Learning a binder's interface on a WD40 domain, one mutant at a time

The surface to picture is a patch made mostly of loops on a WD40-repeat-containing domain from Paramecium. It is rich in aromatic residues: Y130, Y177, W204, Y206, F252, Y307 and Y308 all lie within it. Polar and charged residues sit among them, including Y25, D85, S112, D306 and N312. The binder is a 92-residue helical miniprotein. Its helix 2 lies over most of the patch, helix 3 covers the area around Y308, and the loop before helix 2 reaches Y177.

Every structure and every outcome here is computed by a prediction model, and none is measured in an assay.

Each mutant is compared with the template, the best design so far. At first, the template is the starting design.

Target sequence: MQQESSSDSFSYNLQNISFIKQETYCRAIALNNDNSILLTGNISIINVYQFKQGRLKLIQNLNKHKKGITTLNFIKSGYFFSGSDDSQIIMWQKYLINQTKYIQKLKNHSNSILCLILNYNENLLVSSSYDFSIKFWNLPFYNLKQWKLMQTITEHTQPVYGLSMNKEQNQIISCGYDSLILVIEYEKCQSLWIIKQKINVDQWGYRVCFINTHIFTFQPCLSTQLYIYILDQMSQQYRIHQKLPVKGGGQFCSSLFPSIFNHNNNIILIKNGSHINLIKFIAKQNNQKNEEYFFKLEQSINCKVDYYGIGNIFGTLSQDGNYLITWDAYSQQILIREYKNL

Starting binder sequence: GMEELFEDIFKHMRKVVKTGKNPLPHLHRINNFAQEIEPLLSEDDKKEFVKILRELFSEALEAHKKGDKKEIKKVFSKQLKKVEKFAEKVLQ

Structure prediction before any mutation:
Amino acid sequence: MQQESSSDSFSYNLQNISFIKQETYCRAIALNNDNSILLTGNISIINVYQFKQGRLKLIQNLNKHKKGITTLNFIKSGYFFSGSDDSQIIMWQKYLINQTKYIQKLKNHSNSILCLILNYNENLLVSSSYDFSIKFWNLPFYNLKQWKLMQTITEHTQPVYGLSMNKEQNQIISCGYDSLILVIEYEKCQSLWIIKQKINVDQWGYRVCFINTHIFTFQPCLSTQLYIYILDQMSQQYRIHQKLPVKGGGQFCSSLFPSIFNHNNNIILIKNGSHINLIKFIAKQNNQKNEEYFFKLEQSINCKVDYYGIGNIFGTLSQDGNYLITWDAYSQQILIREYKNL
Amino acid sequence: GMEELFEDIFKHMRKVVKTGKNPLPHLHRINNFAQEIEPLLSEDDKKEFVKILRELFSEALEAHKKGDKKEIKKVFSKQLKKVEKFAEKVLQ
């Protein structure tokens, strides 16, 4: 019997009995970089909470969207974006007392916003939608409050559920109901994003996530396995490297709740059905200087299906990796779990 | 309002009745609207609404797993009639 001494072992544990009941549908949660402000979607309203070491106090409500909130994303400076079923993206000011006005509405999509991502420099916003498109928005250096649409990609023929950008910020992956994964690369000579690879998957899914420059994950819907793709150096094509067993297979899963890779703890957060799967990523060099990659399902949290049999679970992982924050239709509670080394 | 939420549900259900395609994305959208309708209903009306939609989701999932497009259309057509009748009752 082998006993593992493991700085790799971890769990996200519920903090005491402290929780916030939210009986209304919450499909997006975001925590700012210093863990001081938590946002939740409350149907079409955004609730703003003070967050202090896992404790929540409601500060404000923001009521400018006409339909349900689908995405919430902080900028490092404390501004944030919201996306909605009303097809609009709104950029908000950071001091939101007294229902302050938004900074900008980004109006170009014709259906629900399904995913938003920002690059590290926060001058590129990428959006995907139920209208089948992926849109690229740029913040001009001489006008830091006026985002402009720069490019639209329409290769998907069905809703585009997931987006992820690699660490080098030169590639984006997308996934849609059309069972297509697009690898999209920035071409410096043309100053355009171009499709480098089209991957047909055997089962569509909602979530993709880059782990590093050359590795991404894809969660097929209803599947017992997470697919892990690695760039093949000879062909310059992403290929399946591994199909990792995960929990939640065979259960209906809802869209949204994007997958997150946390670099501090090397943890992949990914929802499947009624389960939240937390996977440890380890990269090691062997004696021959070849890099080997290991993936271990370390924790799976069963949040239960809703009354309709759907895994209606939403949440986020804090940027420092210390907090996992969720809402589920079964409990109707905002639950806060803290990271612990085991 | 609640009338608009029901019309959104009908739009998605009618699309699947017509095409037999993409039942899962449509079911997820129907679920979103149903979650918004539930707090607006009396407790008795809520029980009836949940029963109708649970049947839709259960039967549609079973038909989808089998790849049975005709059964998908049949399930959605049956349940659409029930939701329309329910909506007429609660919106009067």

Q: Weaker or stronger: the binder with L24->V and P25->Y, two neighbors at the start of helix 2?

A: Weaker, by prediction, so the template stays as it is. In the template, L24 packs against the target's W204 and F252, and P25 against Y177. V24 keeps both of its partners, and Y25 adds Y130 and P159. The visible loss is nearby, where the binder's N32 gives up its hydrogen bond to the target's Y25 and its contact with R27. That lost polar contact may outweigh the added aromatic surface, though the two changes cannot be separated.

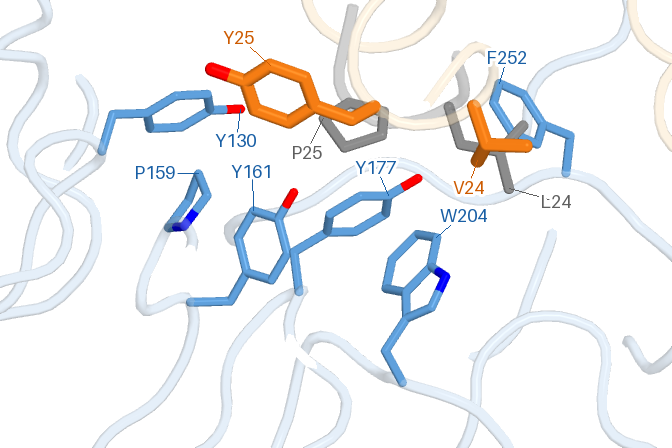
Close-up of L24->V and P25->Y, with the old side chains in gray, the new ones in orange and the target's residues, including Y130, P159, Y177, W204 and F252, in blue. These views use one predicted model apiece and draw its polar contacts as dashes; the text goes by what most predictions agree on, which may be fewer bonds.

Q: Imagine a version of this binder that differs from the template only by Q35->G and E38->Y, both on helix 2. How would its affinity for the target compare?

A: Much lower affinity is predicted, and the template is kept. Q35 packs on the target's Y25 and hydrogen-bonds to D306, while E38 hydrogen-bonds to Y308 and packs on it. For the mutant, the model finds no binding arrangement it can trust, so there are no new contacts to read. Glycine has no side chain to replace what Q35 does, which may contribute.

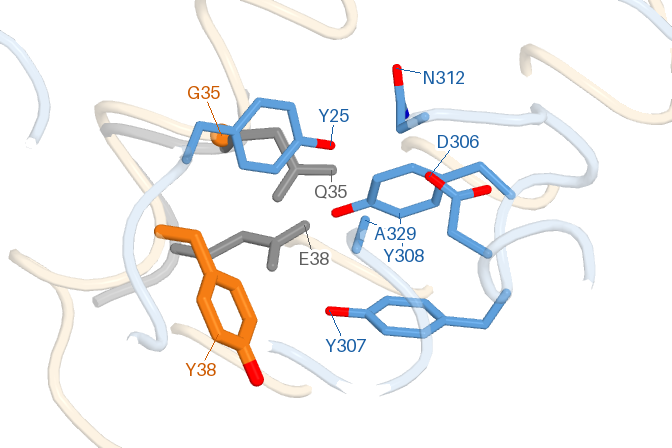
Close-up of Q35->G and E38->Y, near the target's Y25, D306, Y307, Y308 and N312.

Q: Would it be possible to tell how predicted binding shifts, if at all, with H26->F, L27->I and E38->Y together on helix 2?

A: It shifts sharply downward, and the template does not change. H26 only grazes the target's Y130, L27 packs on F252, and E38 bonds to Y308. Again the model cannot place the complex reliably. Losing E38's polar contact is one possible factor, but nothing here shows which of the three changes matters.

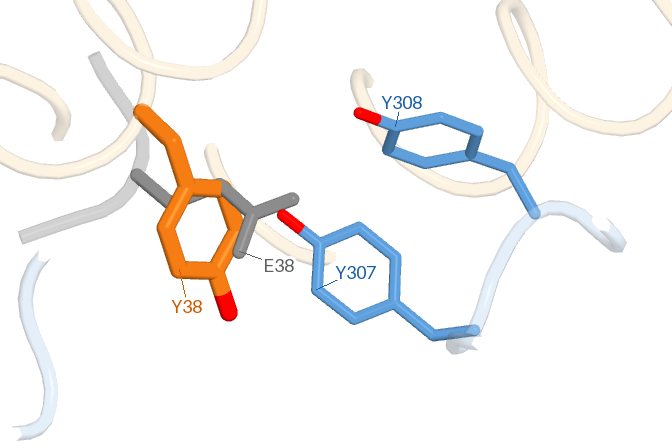
Close-up of E38->Y, beside the target's Y307 and Y308.

Q: Is the pair L24->M and P25->L a neutral change as far as predicted binding goes?

A: No, it's strongly beneficial in the model, and both changes enter the template. M24 keeps the contacts with the target's W204 and F252. L25 extends from Y177 to Y130 and P159, and its backbone now hydrogen-bonds to Y177. N32 loses its contact with R27, a small cost by comparison. A likely reason for the gain is that greasy leucine suits this aromatic pocket better than compact proline, although M24 may share the credit.

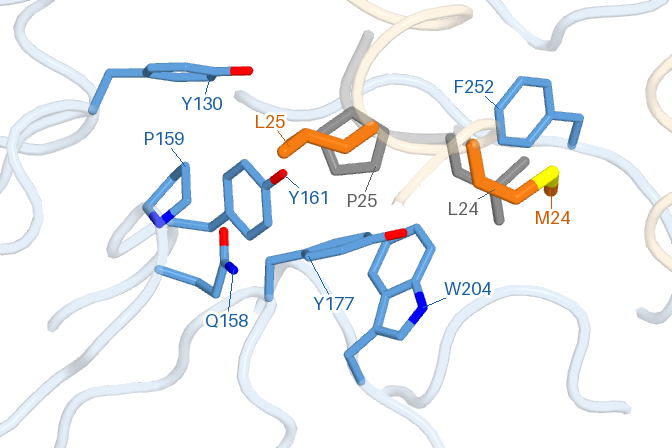
Close-up of L24->M and P25->L, among the target's Y130, P159, Y177, W204 and F252.

Q: Pick the right word for the predicted binding of the mutant with L27->A and E38->R: stronger or weaker?

A: Stronger, and the template takes on both changes. A27 packs on the target's F252, which L27 was only grazing. R38 gives up the bond to Y308 and packs on Y307 instead. Around them, N31 gains a hydrogen bond to the target's Y25 but loses one to D306, A34's backbone bonds to Y308, and Q35 bonds to Y307. The extra polar contacts probably help, but the pair was not split.

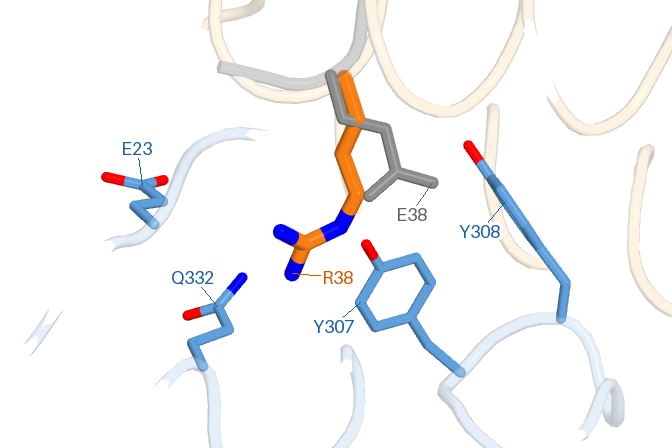
Close-up of E38->R, near the target's Y307, Y308 and Q332.

Q: How would predicted binding to the target shift if the binder took on N31->H on helix 2 and F57->L on helix 3?

A: It would likely weaken, so neither change is kept. N31 hydrogen-bonds to the target's Y25 and N312; H31 bonds to D306 instead. F57 packs on F252, Y308 and I310, and L57 no longer reaches F252. The neighbors A34 and Q35 also lose hydrogen bonds to Y308 and Y307. Leucine is smaller than phenylalanine and not aromatic, which may explain the lost contact with F252.

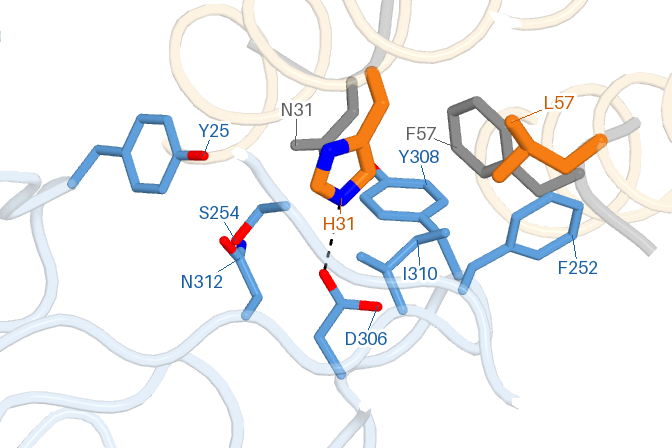
Close-up of N31->H and F57->L, around the target's Y25, F252, D306, Y308, I310 and N312.

Q: Weaker or stronger: the binder with L25->H, R38->W and R54->Y?

A: Far weaker, by prediction, and the template stands. L25 sits against the target's Y130, P159 and Y177, R38 packs on Y307, and R54 on helix 3 hydrogen-bonds to the backbone of D306 and Y307. The model offers no dependable pose for the mutant. Histidine is more polar than leucine and may fit the greasy pocket less well, but three changes at once leave the cause open.

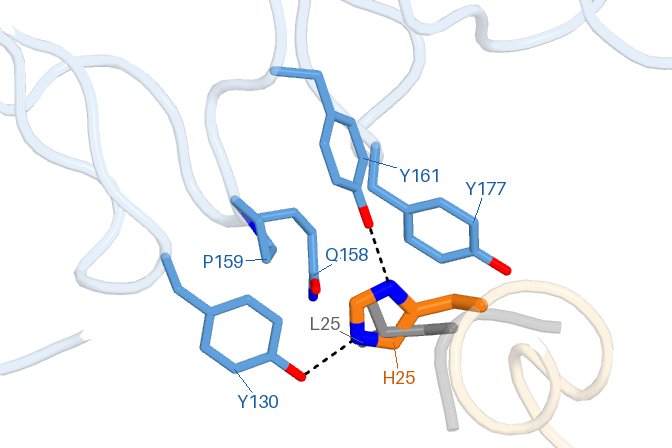
Close-up of L25->H, among the target's Y130, Q158, P159, Y161 and Y177.

Q: Imagine the template with N22->Y, A34->I and L53->Y. How would its affinity for the target compare?

A: Much lower affinity is predicted, and the changes are dropped. Y22 keeps Y177 and adds the target's Q158, and Y53 still packs on Y308. At position 34, the backbone hydrogen bond to Y308 disappears, and Q35 beside it loses its contacts with Y307 and Y308. Isoleucine is bulkier than alanine, so crowding there is a plausible cause, though not an isolated one.

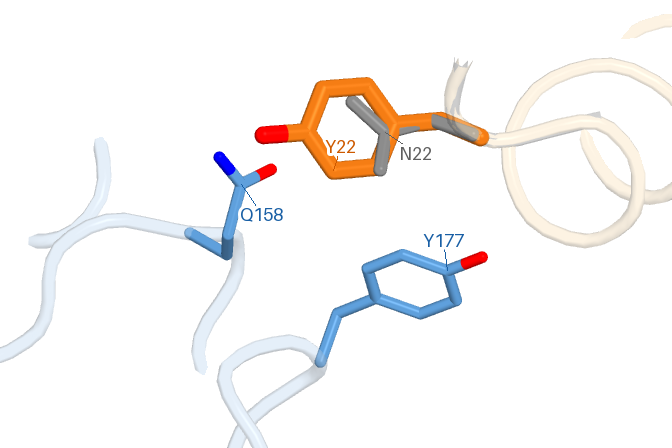
Close-up of N22->Y, beside the target's Q158 and Y177.

Q: Would it be possible to tell how predicted binding shifts, if at all, with L25->I and R54->K?

A: It shifts downward, and the template is unchanged. I25 touches the same three target residues as L25, but the backbone hydrogen bond to Y177 is gone. K54 still packs on Y308 but no longer bonds to the backbone of D306 and Y307. The loss of these polar contacts probably matters, whichever change contributes more.

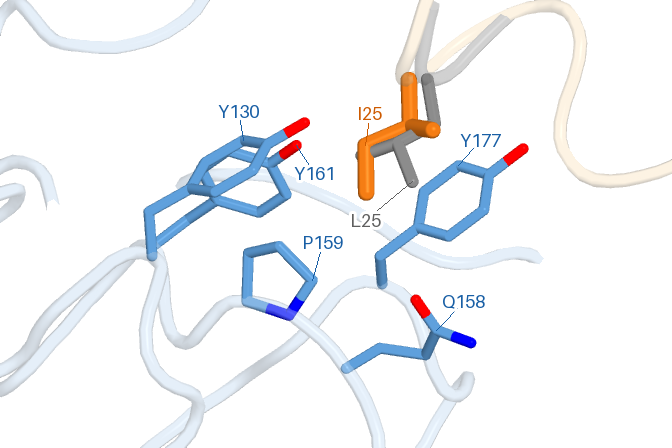
Close-up of L25->I, among the target's Y130, P159 and Y177.

Q: Is the set N22->D, H28->D and L53->M neutral as far as predicted binding goes?

A: No, it's beneficial, and all three changes join the template. D22 keeps its contact with Y177 and gains a hydrogen bond to the target's Q158. H28 had been making only slight contact with Y206, F252 and C253, whereas D28 hydrogen-bonds to both the side chain and the backbone of S255. M53 packs on Y308 as L53 did. The binder's E36 also no longer sits close to the like-charged D85. The new polar contacts are the likeliest reason, with credit shared across the set.

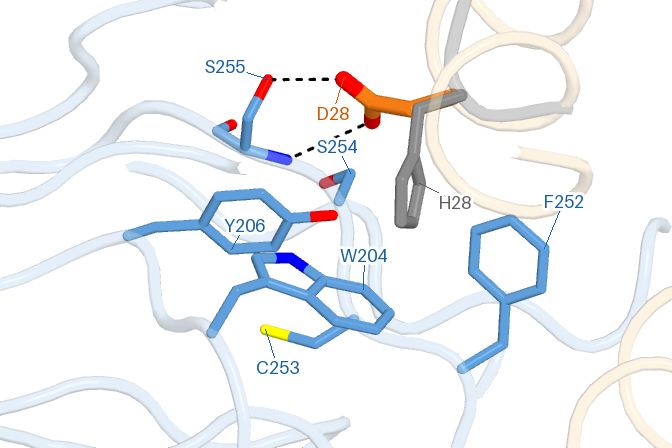
Close-up of H28->D, near the target's Y206, F252, C253, S254 and S255.

Q: Pick the right word for the predicted binding of the mutant with R29->A, N31->F and V50->D: stronger or weaker?

A: Weaker, so the template remains. R29 forms a salt bridge with the target's D85 and hydrogen bonds to N111 and S112, and A29 keeps only a slight touch on Y130. F31 packs on more residues than N31, including S254 and Y308, but loses the hydrogen bonds to Y25 and N312. D50 drops the contact with Y308. Alanine has no charge to pair with D85, which probably accounts for part of the loss.

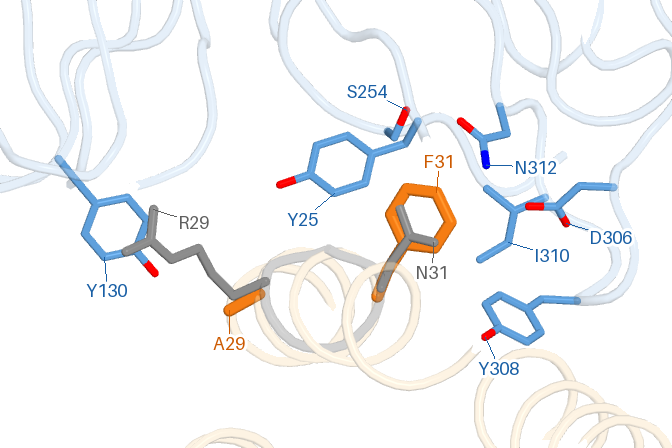
Close-up of R29->A and N31->F, with the target's Y25, Y130, Y308, I310 and N312.

Q: How would predicted binding shift if the binder took on D28->H and A34->K?

A: It would likely weaken a great deal, and both changes are left out. H28 trades the S255 bonds for a hydrogen bond to Y206, another to the backbone of C253, and packing on F252. K34 even forms a salt bridge with the target's D306. Yet A34's backbone bond to Y308 is lost, and so are Q35's contacts with Y307 and Y308. Lysine's size may disturb this spot, but the new contacts alone would not suggest so large a drop.

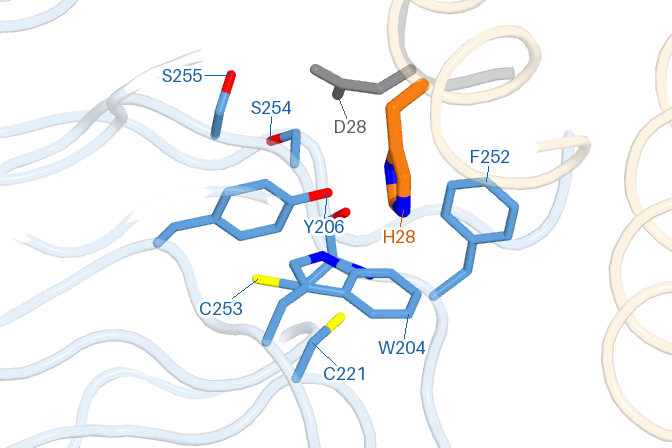
Close-up of D28->H, near the target's Y206, F252, C253 and S255.

Q: Weaker or stronger: the binder with D28->F and F57->M?

A: Weaker, by prediction, and the template holds. F28 packs on the target's F252 but cannot replace D28's hydrogen bonds to S255. M57 keeps F252 and I310 but loses Y308. Elsewhere, N31 loses its hydrogen bond to the target's Y25, and E36 again sits near D85. Swapping a charged side chain for a greasy one probably costs the polar contacts at S255, though F57->M may contribute too.

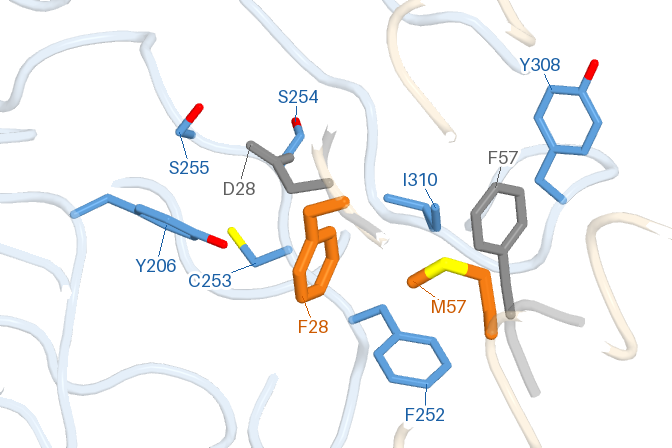
Close-up of D28->F and F57->M, near the target's F252, S255, Y308 and I310.

Q: Imagine the template with D45->A on helix 3 and E71->K on helix 4. How would its affinity for the target compare?

A: Comparable affinity is predicted, roughly unchanged, and the template is kept. Neither position makes steady contact with the target before or after the change, which fits the lack of any clear effect.

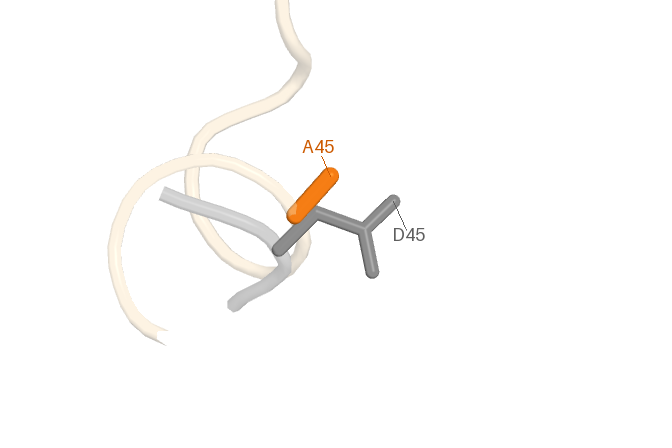
Close-up of D45->A, with no target residue close enough to be drawn.

The best design is therefore the template as it stood after N22->D, H28->D and L53->M. It also carries L24->M, P25->L, L27->A and E38->R, and its predicted binding is far stronger than that of the starting design.

Final binder sequence: GMEELFEDIFKHMRKVVKTGKDPMLHADRINNFAQEIRPLLSEDDKKEFVKIMRELFSEALEAHKKGDKKEIKKVFSKQLKKVEKFAEKVLQ

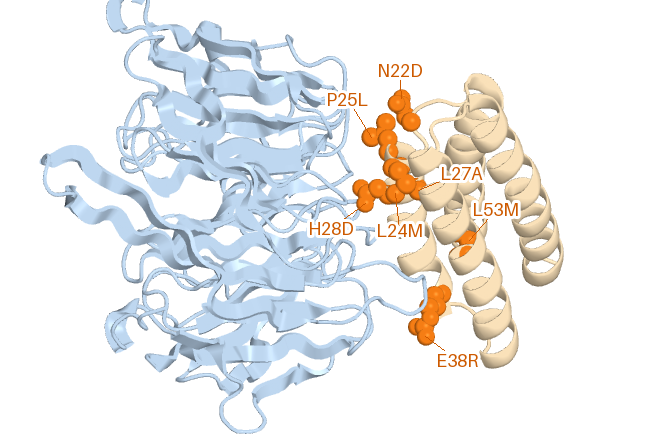
The whole final complex, with the target in pale blue, the binder in pale orange and the side chains that differ from the start shown as orange spheres.

What does this target want from a binder? The predictions favor greasy side chains at the start of helix 2, with M24 over W204 and F252 and L25 among Y130, P159 and Y177. Tyrosine, histidine and isoleucine at position 25 all appear in weaker mutants, though always alongside other changes. Further along the helix, the predictions favor polar side chains with definite partners: D28 for S255, R29 for D85, N111 and S112, N31 for Y25 and N312, and Q35 for D306 and Y307. Position 34 seems to need a small residue, since both larger ones tried there come with large predicted losses. On helix 3, F57 spans F252, Y308 and I310, and R54 holds the backbone of Y307.

What to avoid is trading these polar contacts for extra bulk or greasy surface, even when the new side chain touches more of the target. Most changes were tested in groups, so these lessons are leanings, not proofs.